Minibinder substitutions against a Bosea phage head-tail adaptor

A tryptophan on a β-strand is the landmark of this site on the SPP1 family predicted phage head-tail adaptor from unclassified Bosea. The binder is an 86-residue miniprotein. Every structure and binding outcome here comes from computation rather than experiment.

Target sequence: MLAAGTLFHTITIERETKTRTPSRGTVSAWTEIATTRAEVVKSSSADFTTGFGTAQQGTVIFRIRWREGLTTADRIVFNGRAHQIKEIAEIGRRVGLEIRAVALS

Starting binder: QNWFGRKTSNGFWIEADDNGNAAFISPDGTPYDATVKQDGNILYITYYDQNKIELARVEHDAPPNLSKSELLDILEEAFEEFLAAI

Computed backbone of the complex, before any changes:
């Protein structure tokens, strides 16, 4: 169950699109596919207080209302940082998604 | 840091350094940073916003041994393609 009072953060979900250009090159661009409210779990002050460059410990759990079509090729932008989606798990039967992600440096 | 650059006829500001860094200001004043690497006859350009988030990658044909002016010409075209894609 995802109570509305726990979804008070806002995140952007982005998808990579590849196209050919008129100059015979290619463009790969990240474009927004959704902006949604989210619960943020395991955003830990320990990463902030260590200060030793253990940024790879920046695993974040996002919980959002259920949506179709999200894959681990998509990314989440939150607090000015892109996060690589590592795992997506359904909460209940189409109630929500729990997304494990790691901040990109 | 030896930056070189120019304002284009379309109102872009384009600059690059000798270390594969580049920067752009669109006509509306929005700044973008980029990295540039040449591998063979392909120039690889990665565009970032001001929070260091990758926005796009452009691959563009490039002859070897580009002059600074030739590099800026390619960067201008690539920036137009980038703006059209985002």
């Amino acid at each position: 169950m995802l109570a509305a009072g726990t979804l008070f953060h806002t995140i952007t979900i982005e998808r990579e699109t590849k196209t050919r250009t008129p100059s015979r090159g290619t463009v790969s661009a990240w474009t927004e596919i959704a902006t949604t409210r989210a619960e943020v779990v395991k955003s830990s002050s320990a990463d902030f207080t260590t200060g030793f460059g253990t940024a790879q410990q920046g695993t974040v759990i996002f919980r959002i209302r259920w949506r179709e079509g999200l894959t681990t090729a998509d990314r989440i932008v939150f607090n000015g940082r892109a996060h690589q989606i590592k795992e997506i798990a359904e909460i209940g039967r189409r109630v929500g998604l729990e997304i494990r992600a790691v901040a990109l440096s | 840091q030896n930056w070189f650059g120019r304002k284009t006829s379309n109102g872009f500001w384009i600059e690059a350094d000798d270390n594969g860094n580049a920067a752009f200001i669109s006509p509306d004043g929005t700044p973008y940073d980029a990295t540039v690497k040449q591998d063979g006859n392909i120039l690889y350009i990665t565009y970032y916003d001001q929070n260091k988030i990758e926005l796009a990658r452009v691959e563009h044909d490039a002859p070897p041994n580009l002059s600074k002016s030739e590099l800026l010409d390619i960067l201008e075209e690539a920036f137009e393609e980038f703006l059209a894609a985002i």

At the start, binder strand 6 pairs with the target strand carrying Trp30, flanked by a binder loop and helix 1. Each step modifies the running best.

1. The substitutions are p.Arg57Lys, p.His60Gln and p.Glu81Gly. On strand 6, Arg57 salt-bridges target Glu16 and hydrogen-bonds to Ser28, while His60 grazes target Ser23. Helix residue Glu81 contacts target Thr21 and Ser23. Predicted binding strength seems higher than before, and all three carry forward. Lys57 keeps only the backbone pairing with Ser28, Gln60 hydrogen-bonds to Ser23, and Gly81 makes little contact. Gln60 may offset the losses, but its share is not isolated.

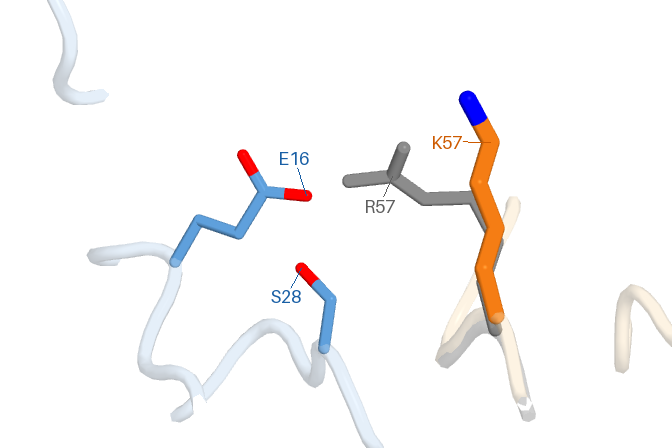
Close-up of p.Arg57Lys with target Glu16 and Ser28, showing the old side chain in gray, the new in orange and target residues in blue. These views use one predicted model apiece and draw its polar contacts as dashes; the description keeps to bonds found in a majority of the models.

2. In helix 1, p.Ala85Ser replaces a methyl group resting against target Val27. The prediction suggests poorer binding, so Ala85 stays. Serine keeps the contact, but its hydroxyl probably suits the nonpolar valine less well.

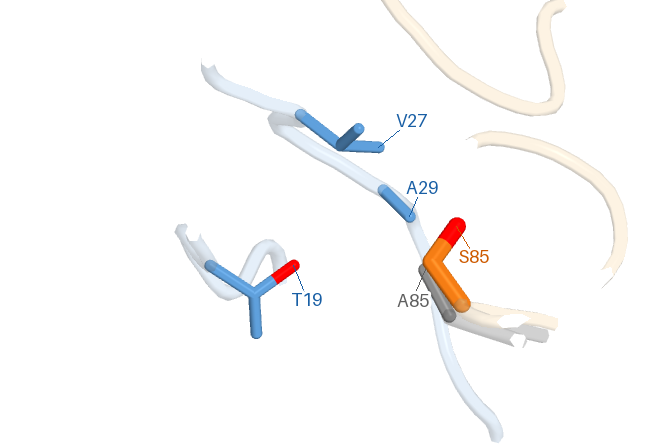
p.Ala85Ser with target Thr19, Val27 and Ala29.

3. This step combines p.Ile53Ser, p.Leu55Met and p.Gln60Arg. Loop residue Ile53 lies against target Gly80 and Arg81, Leu55 pairs with the target Trp30 backbone, and Gln60 bonds to target Ser23. The model suggests much lower affinity, and the set is dropped. The binder cannot be placed reliably, leaving the cause open.

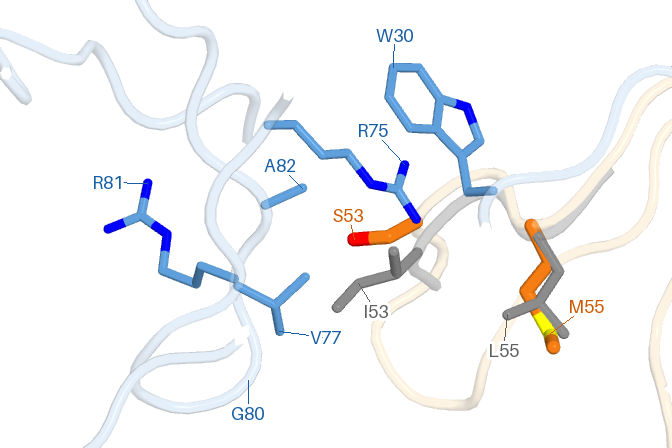
p.Ile53Ser and p.Leu55Met laid onto the earlier pose, near target Trp30, Gly80 and Arg81.

4. Strand 6 receives p.Leu55Met, p.Ala56Pro and p.Asp61Glu. The original residues respectively pair with target Trp30, touch Ala29 and brush Arg24. The expected effect is far weaker binding, and none is kept. No dependable complex emerges. Proline lacks an amide hydrogen and could distort the strand, though it is not tested alone.

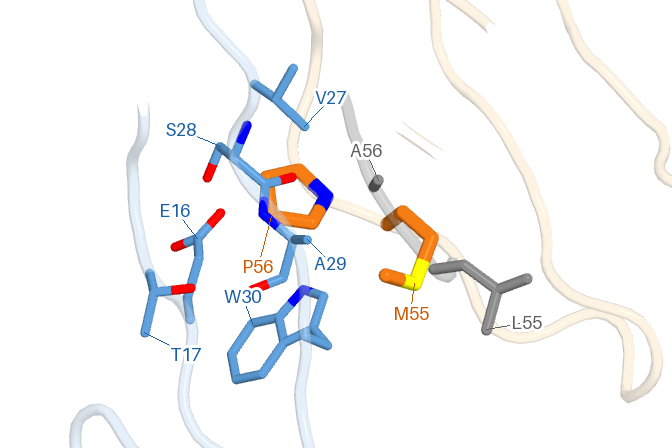
p.Leu55Met and p.Ala56Pro laid onto the earlier pose, near target Ser28, Ala29 and Trp30.

5. Next come p.Ser26Asp and p.Glu77Ile. Binder Ser26, on strand 3, has no lasting target contact, while helix residue Glu77 leans on target Ser23. The resulting binder is predicted to be tighter and becomes the running best. Asp26 stays clear, Ile77 only skims Ser23, and Gln60 loses its bond to that side chain. Binder Asp61 now lies against target Arg24 and pairs with its backbone, so the benefit may be indirect.

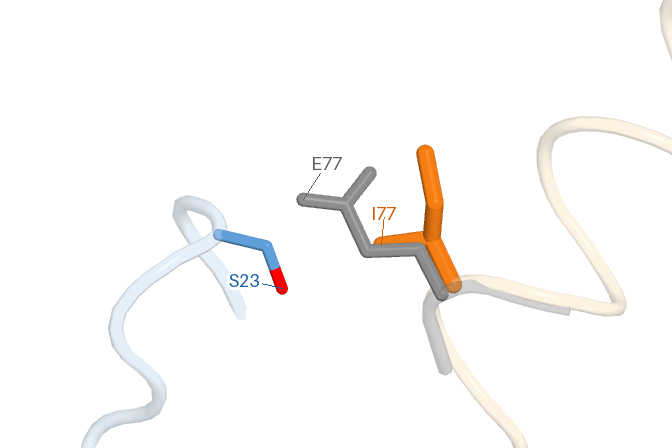
p.Glu77Ile with target Ser23.

6. The loop substitution p.Glu54Asp shortens a residue that makes a backbone hydrogen bond with target Arg75 and sits near the like charge of target Glu16. With it, predicted binding weakens sharply, so Glu54 stays. Asp54 keeps the bond and adds a salt bridge to Arg75, but binder Asp61 loses its backbone pairing and packing with target Arg24. The shorter side chain may shift how the strand sits.

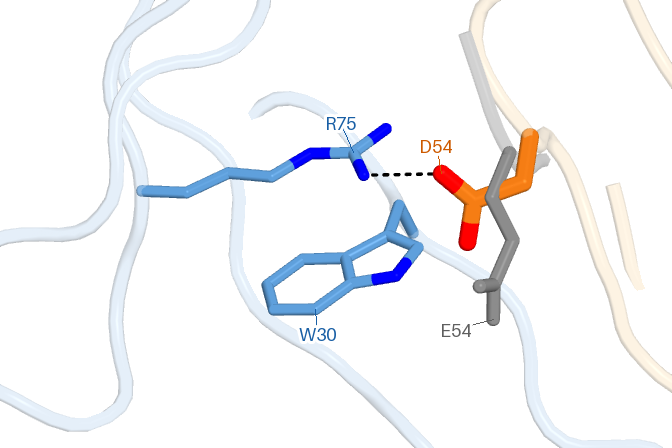
p.Glu54Asp with target Trp30 and Arg75.

7. Here p.Ala56Ser, p.Glu59Tyr and p.Ala85Phe enter together. Ala56 touches target Ala29, Glu59 pairs with the target Thr26 backbone, and Ala85 meets target Val27. Modelled binding strength seems far below the running best, which stands. The binder's placement is uncertain. Phenylalanine might crowd the space alanine fills, but the other substitutions could also contribute.

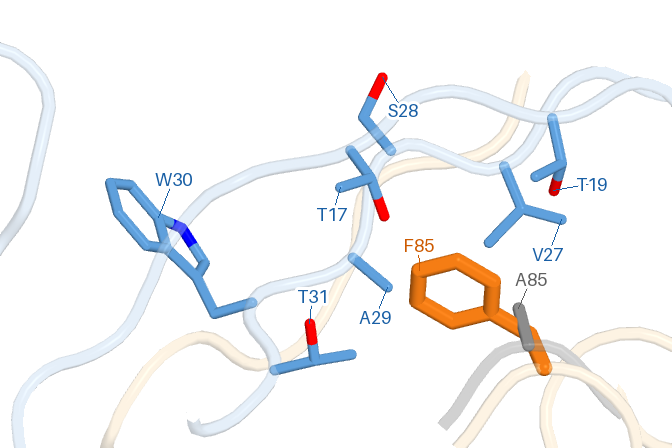
p.Ala85Phe laid onto the earlier pose, near target Thr19, Val27 and Ala29.

8. Helix 1 takes p.Ile77Val and p.Ala85Leu, at residues that skim target Ser23 and contact Val27, respectively. The calculation suggests much poorer binding, and both are discarded. Again there is no reliable binding mode. Limited room at binder position 85 would fit the serine, phenylalanine and leucine results, although only serine is isolated.

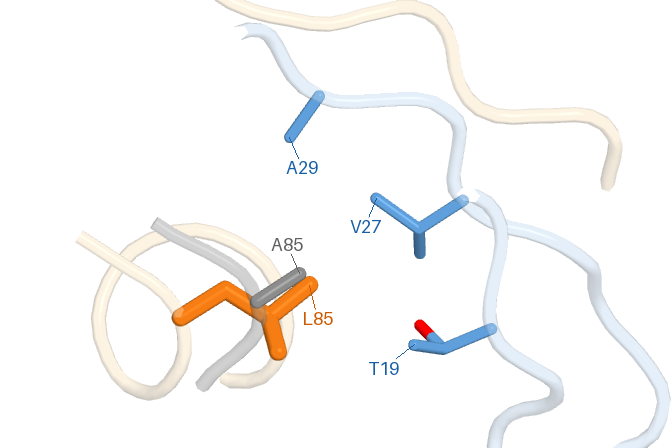
p.Ala85Leu with target Thr19, Val27 and Ala29.

9. Now p.Ile53Ser is tried alone, removing the branched side chain beside target Gly80 and Arg81. The model puts affinity far lower than before, so Ile53 remains. Ser53 hydrogen-bonds to the target Ala82 backbone, and binder Asn51 gains bonds to target Gly80 and Ser105. These apparently cannot replace nonpolar packing, a loss that could also account for step 3.

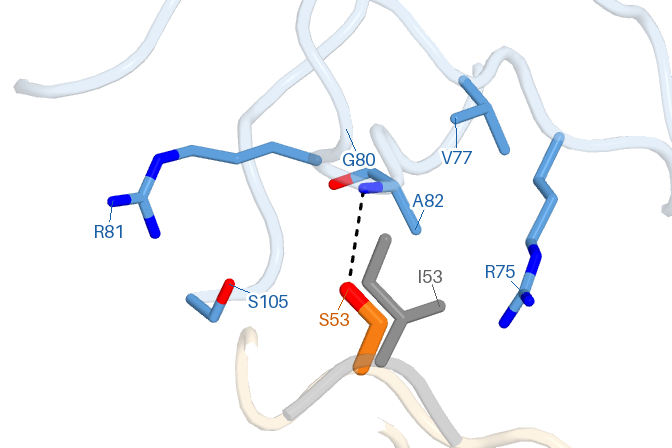
p.Ile53Ser with target Gly80, Arg81, Ala82 and Ser105.

10. The substitutions p.Glu54Ser, p.Leu55Trp and p.Glu59Asn alter residues with backbone hydrogen bonds to target Arg75, Trp30 and Thr26, respectively. The likely computed effect is much weaker binding, and the running best stands. Without a trustworthy complex, contacts cannot explain the drop.

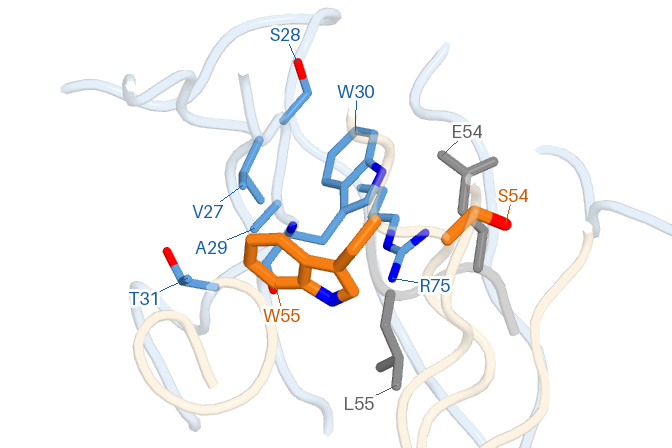
p.Glu54Ser and p.Leu55Trp laid onto the earlier pose, near target Trp30 and Arg75.

11. This step pairs p.Lys57Ile with p.Ile77Leu. Lys57 bonds to the target Ser28 backbone, and Ile77 lightly touches target Ser23. The variant is predicted to bind far more loosely and is set aside. Ile57 keeps the pairing, Leu77 makes no persistent contact, and binder Asp61 loses its pairing and packing with target Arg24. Losing the positive charge near target Glu16 may matter, but the substitutions are not separated.

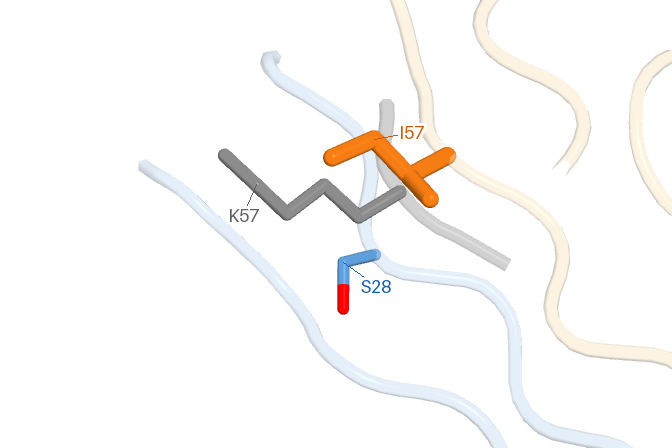
p.Lys57Ile with target Ser28.

12. On binder strand 4, p.Pro31Arg replaces a residue with no regular target contact. With this substitution, predicted binding improves, and it carries forward. Arg31 also stays off the target, so contacts do not explain the gain. An effect on the binder's own fold or charge is possible.

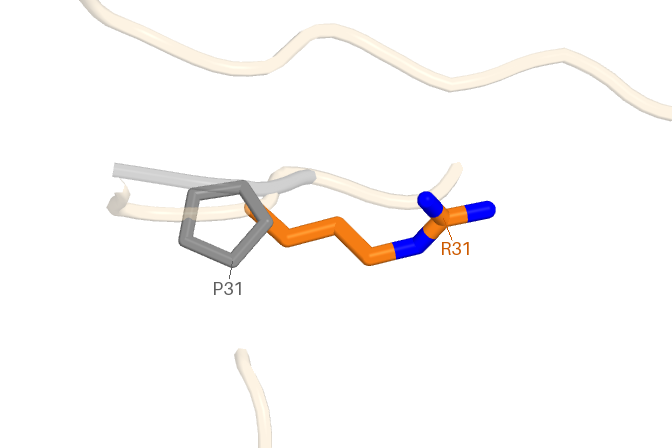
Close-up of p.Pro31Arg, with no target residue near enough to draw.

13. Next, p.Glu59Tyr is tried by itself, where glutamate pairs with the target Thr26 backbone. Computed binding strength seems lower than for the running best, so Glu59 stays. Tyr59 keeps the pairing and rests against Thr26, while binder Asp61 loses its backbone bond to target Arg24. A bulky ring may fit poorly beside this small polar residue.

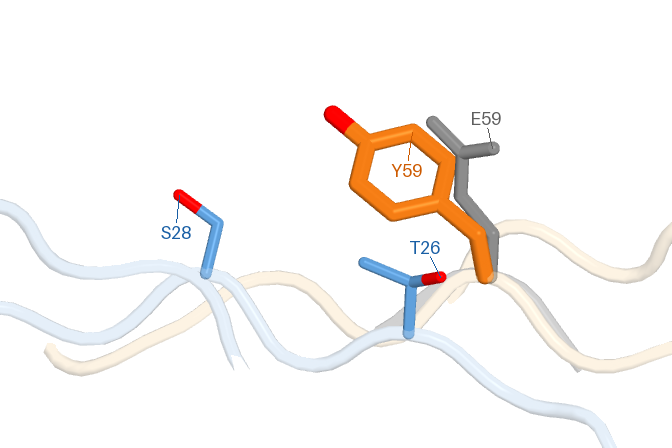
p.Glu59Tyr with target Thr26 and Ser28.

14. In helix 1, p.Lys68Arg changes a residue that does not consistently reach the target. The prediction suggests essentially unchanged binding, and Lys68 is retained. Arginine preserves the charge and also stays out of the interface, which probably explains the indifference.

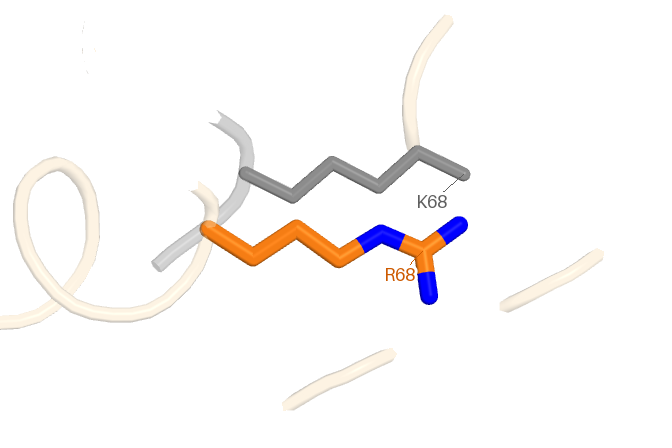
Close-up of p.Lys68Arg, with no target residue near enough to draw.

15. This step combines p.Glu54Asp, p.Gln60Ser and p.Asp61Pro. Glu54 bonds to target Arg75 and Gln60 to the target Ser23 backbone, while Asp61 engages target Arg24 through backbone pairing, packing and a salt bridge. The model suggests much lower affinity, and none is kept. Asp54 again salt-bridges Arg75, Ser60 merely brushes target Gly25, and Pro61 retains only packing. The lost bonds may contribute, though p.Glu54Asp alone is already costly in step 6.

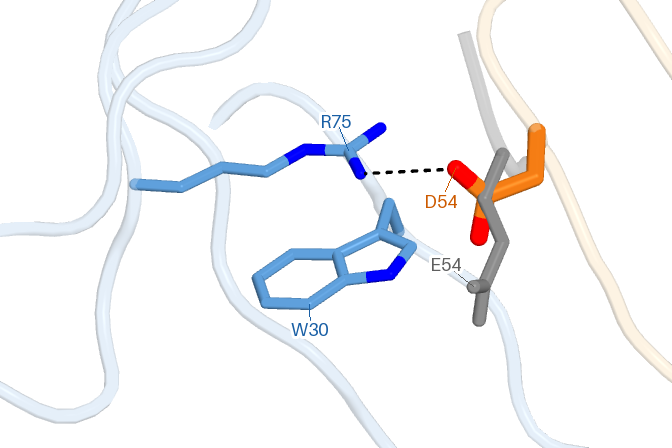
p.Glu54Asp with target Trp30 and Arg75.

16. The same residues, anchored at target Arg75, Ser23 and Arg24, undergo p.Glu54Tyr, p.Gln60Tyr and p.Asp61Gln. The expected effect is far weaker binding, and the running best stands. Both tyrosines keep the earlier hydrogen bonds and add packing, Tyr54 against target Trp30 and Tyr60 against Ser23 and Arg24. Neutral Gln61 scarcely reaches Arg24. The added aromatic contact may not compensate for that lost anchor.

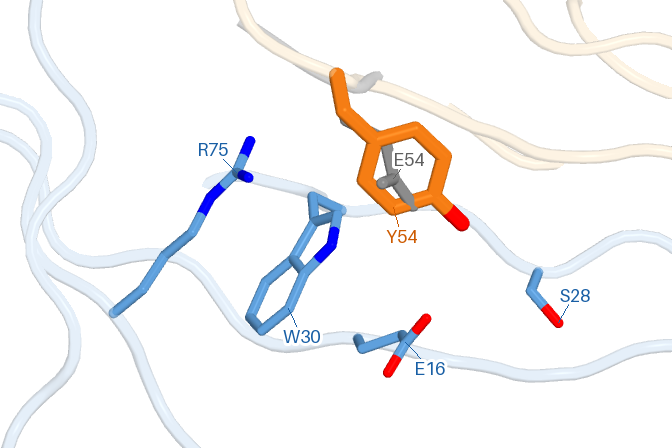
p.Glu54Tyr with target Glu16, Trp30 and Arg75.

17. The substitution p.Glu59Gln removes the charge from the residue paired with target Thr26. The variant is predicted to bind about as tightly as the running best, and Glu59 is retained. Gln59 keeps the pairing, so the charge looks dispensable. The backbone bond between binder Asp61 and target Arg24 disappears here too, suggesting that its loss alone does not explain steps 6, 11 or 13.

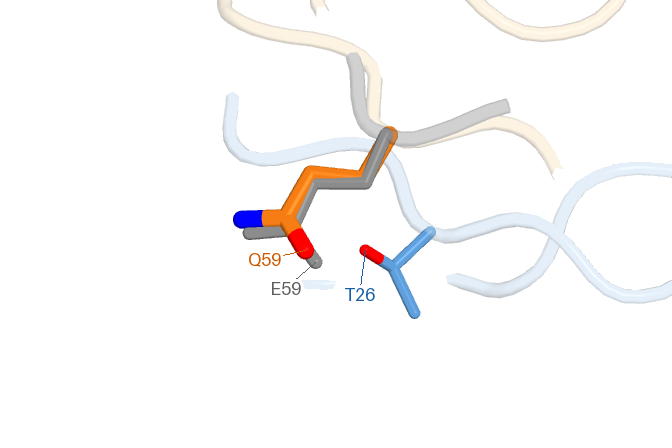
p.Glu59Gln with target Thr26.

The overall best is the step 12 design, carrying p.Ser26Asp, p.Pro31Arg, p.Arg57Lys, p.His60Gln, p.Glu77Ile and p.Glu81Gly. Its interface is confidently modelled, and its predicted binding is far better than at the start.

Final binder: QNWFGRKTSNGFWIEADDNGNAAFIDPDGTRYDATVKQDGNILYITYYDQNKIELAKVEQDAPPNLSKSELLDILEIAFEGFLAAI

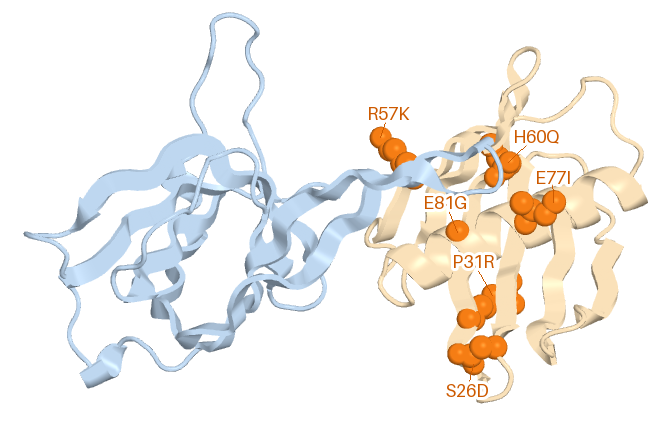
The whole final complex, with the target pale blue, the binder pale orange and side chains that differ from the start as orange spheres.

For this target, the predictions favor an intact paired strand, with binder Leu55, Lys57, Glu59 and Asp61 bonding to the backbones of target Trp30, Ser28, Thr26 and Arg24. Between them, nonpolar Ala56 and Val58 meet target Ala29 and Val27, and polar Gln60 reaches the Ser23 backbone. Binder position 59 accepts glutamate or glutamine, and an acid at 61 complements target Arg24.

Around that strand, the predictions favor hydrophobic Ile53 against target Arg81 and Ala82, glutamate at 54 beside target Arg75, and small, nonpolar Ala85 against target Val27. They argue against serine at 53 or 85, aspartate at 54 and tyrosine at 59. Proline in the pairing strand and bulk at 85 also look unfavorable, though only in combined substitutions. An added salt bridge or hydrogen bond does not by itself signal stronger predicted binding.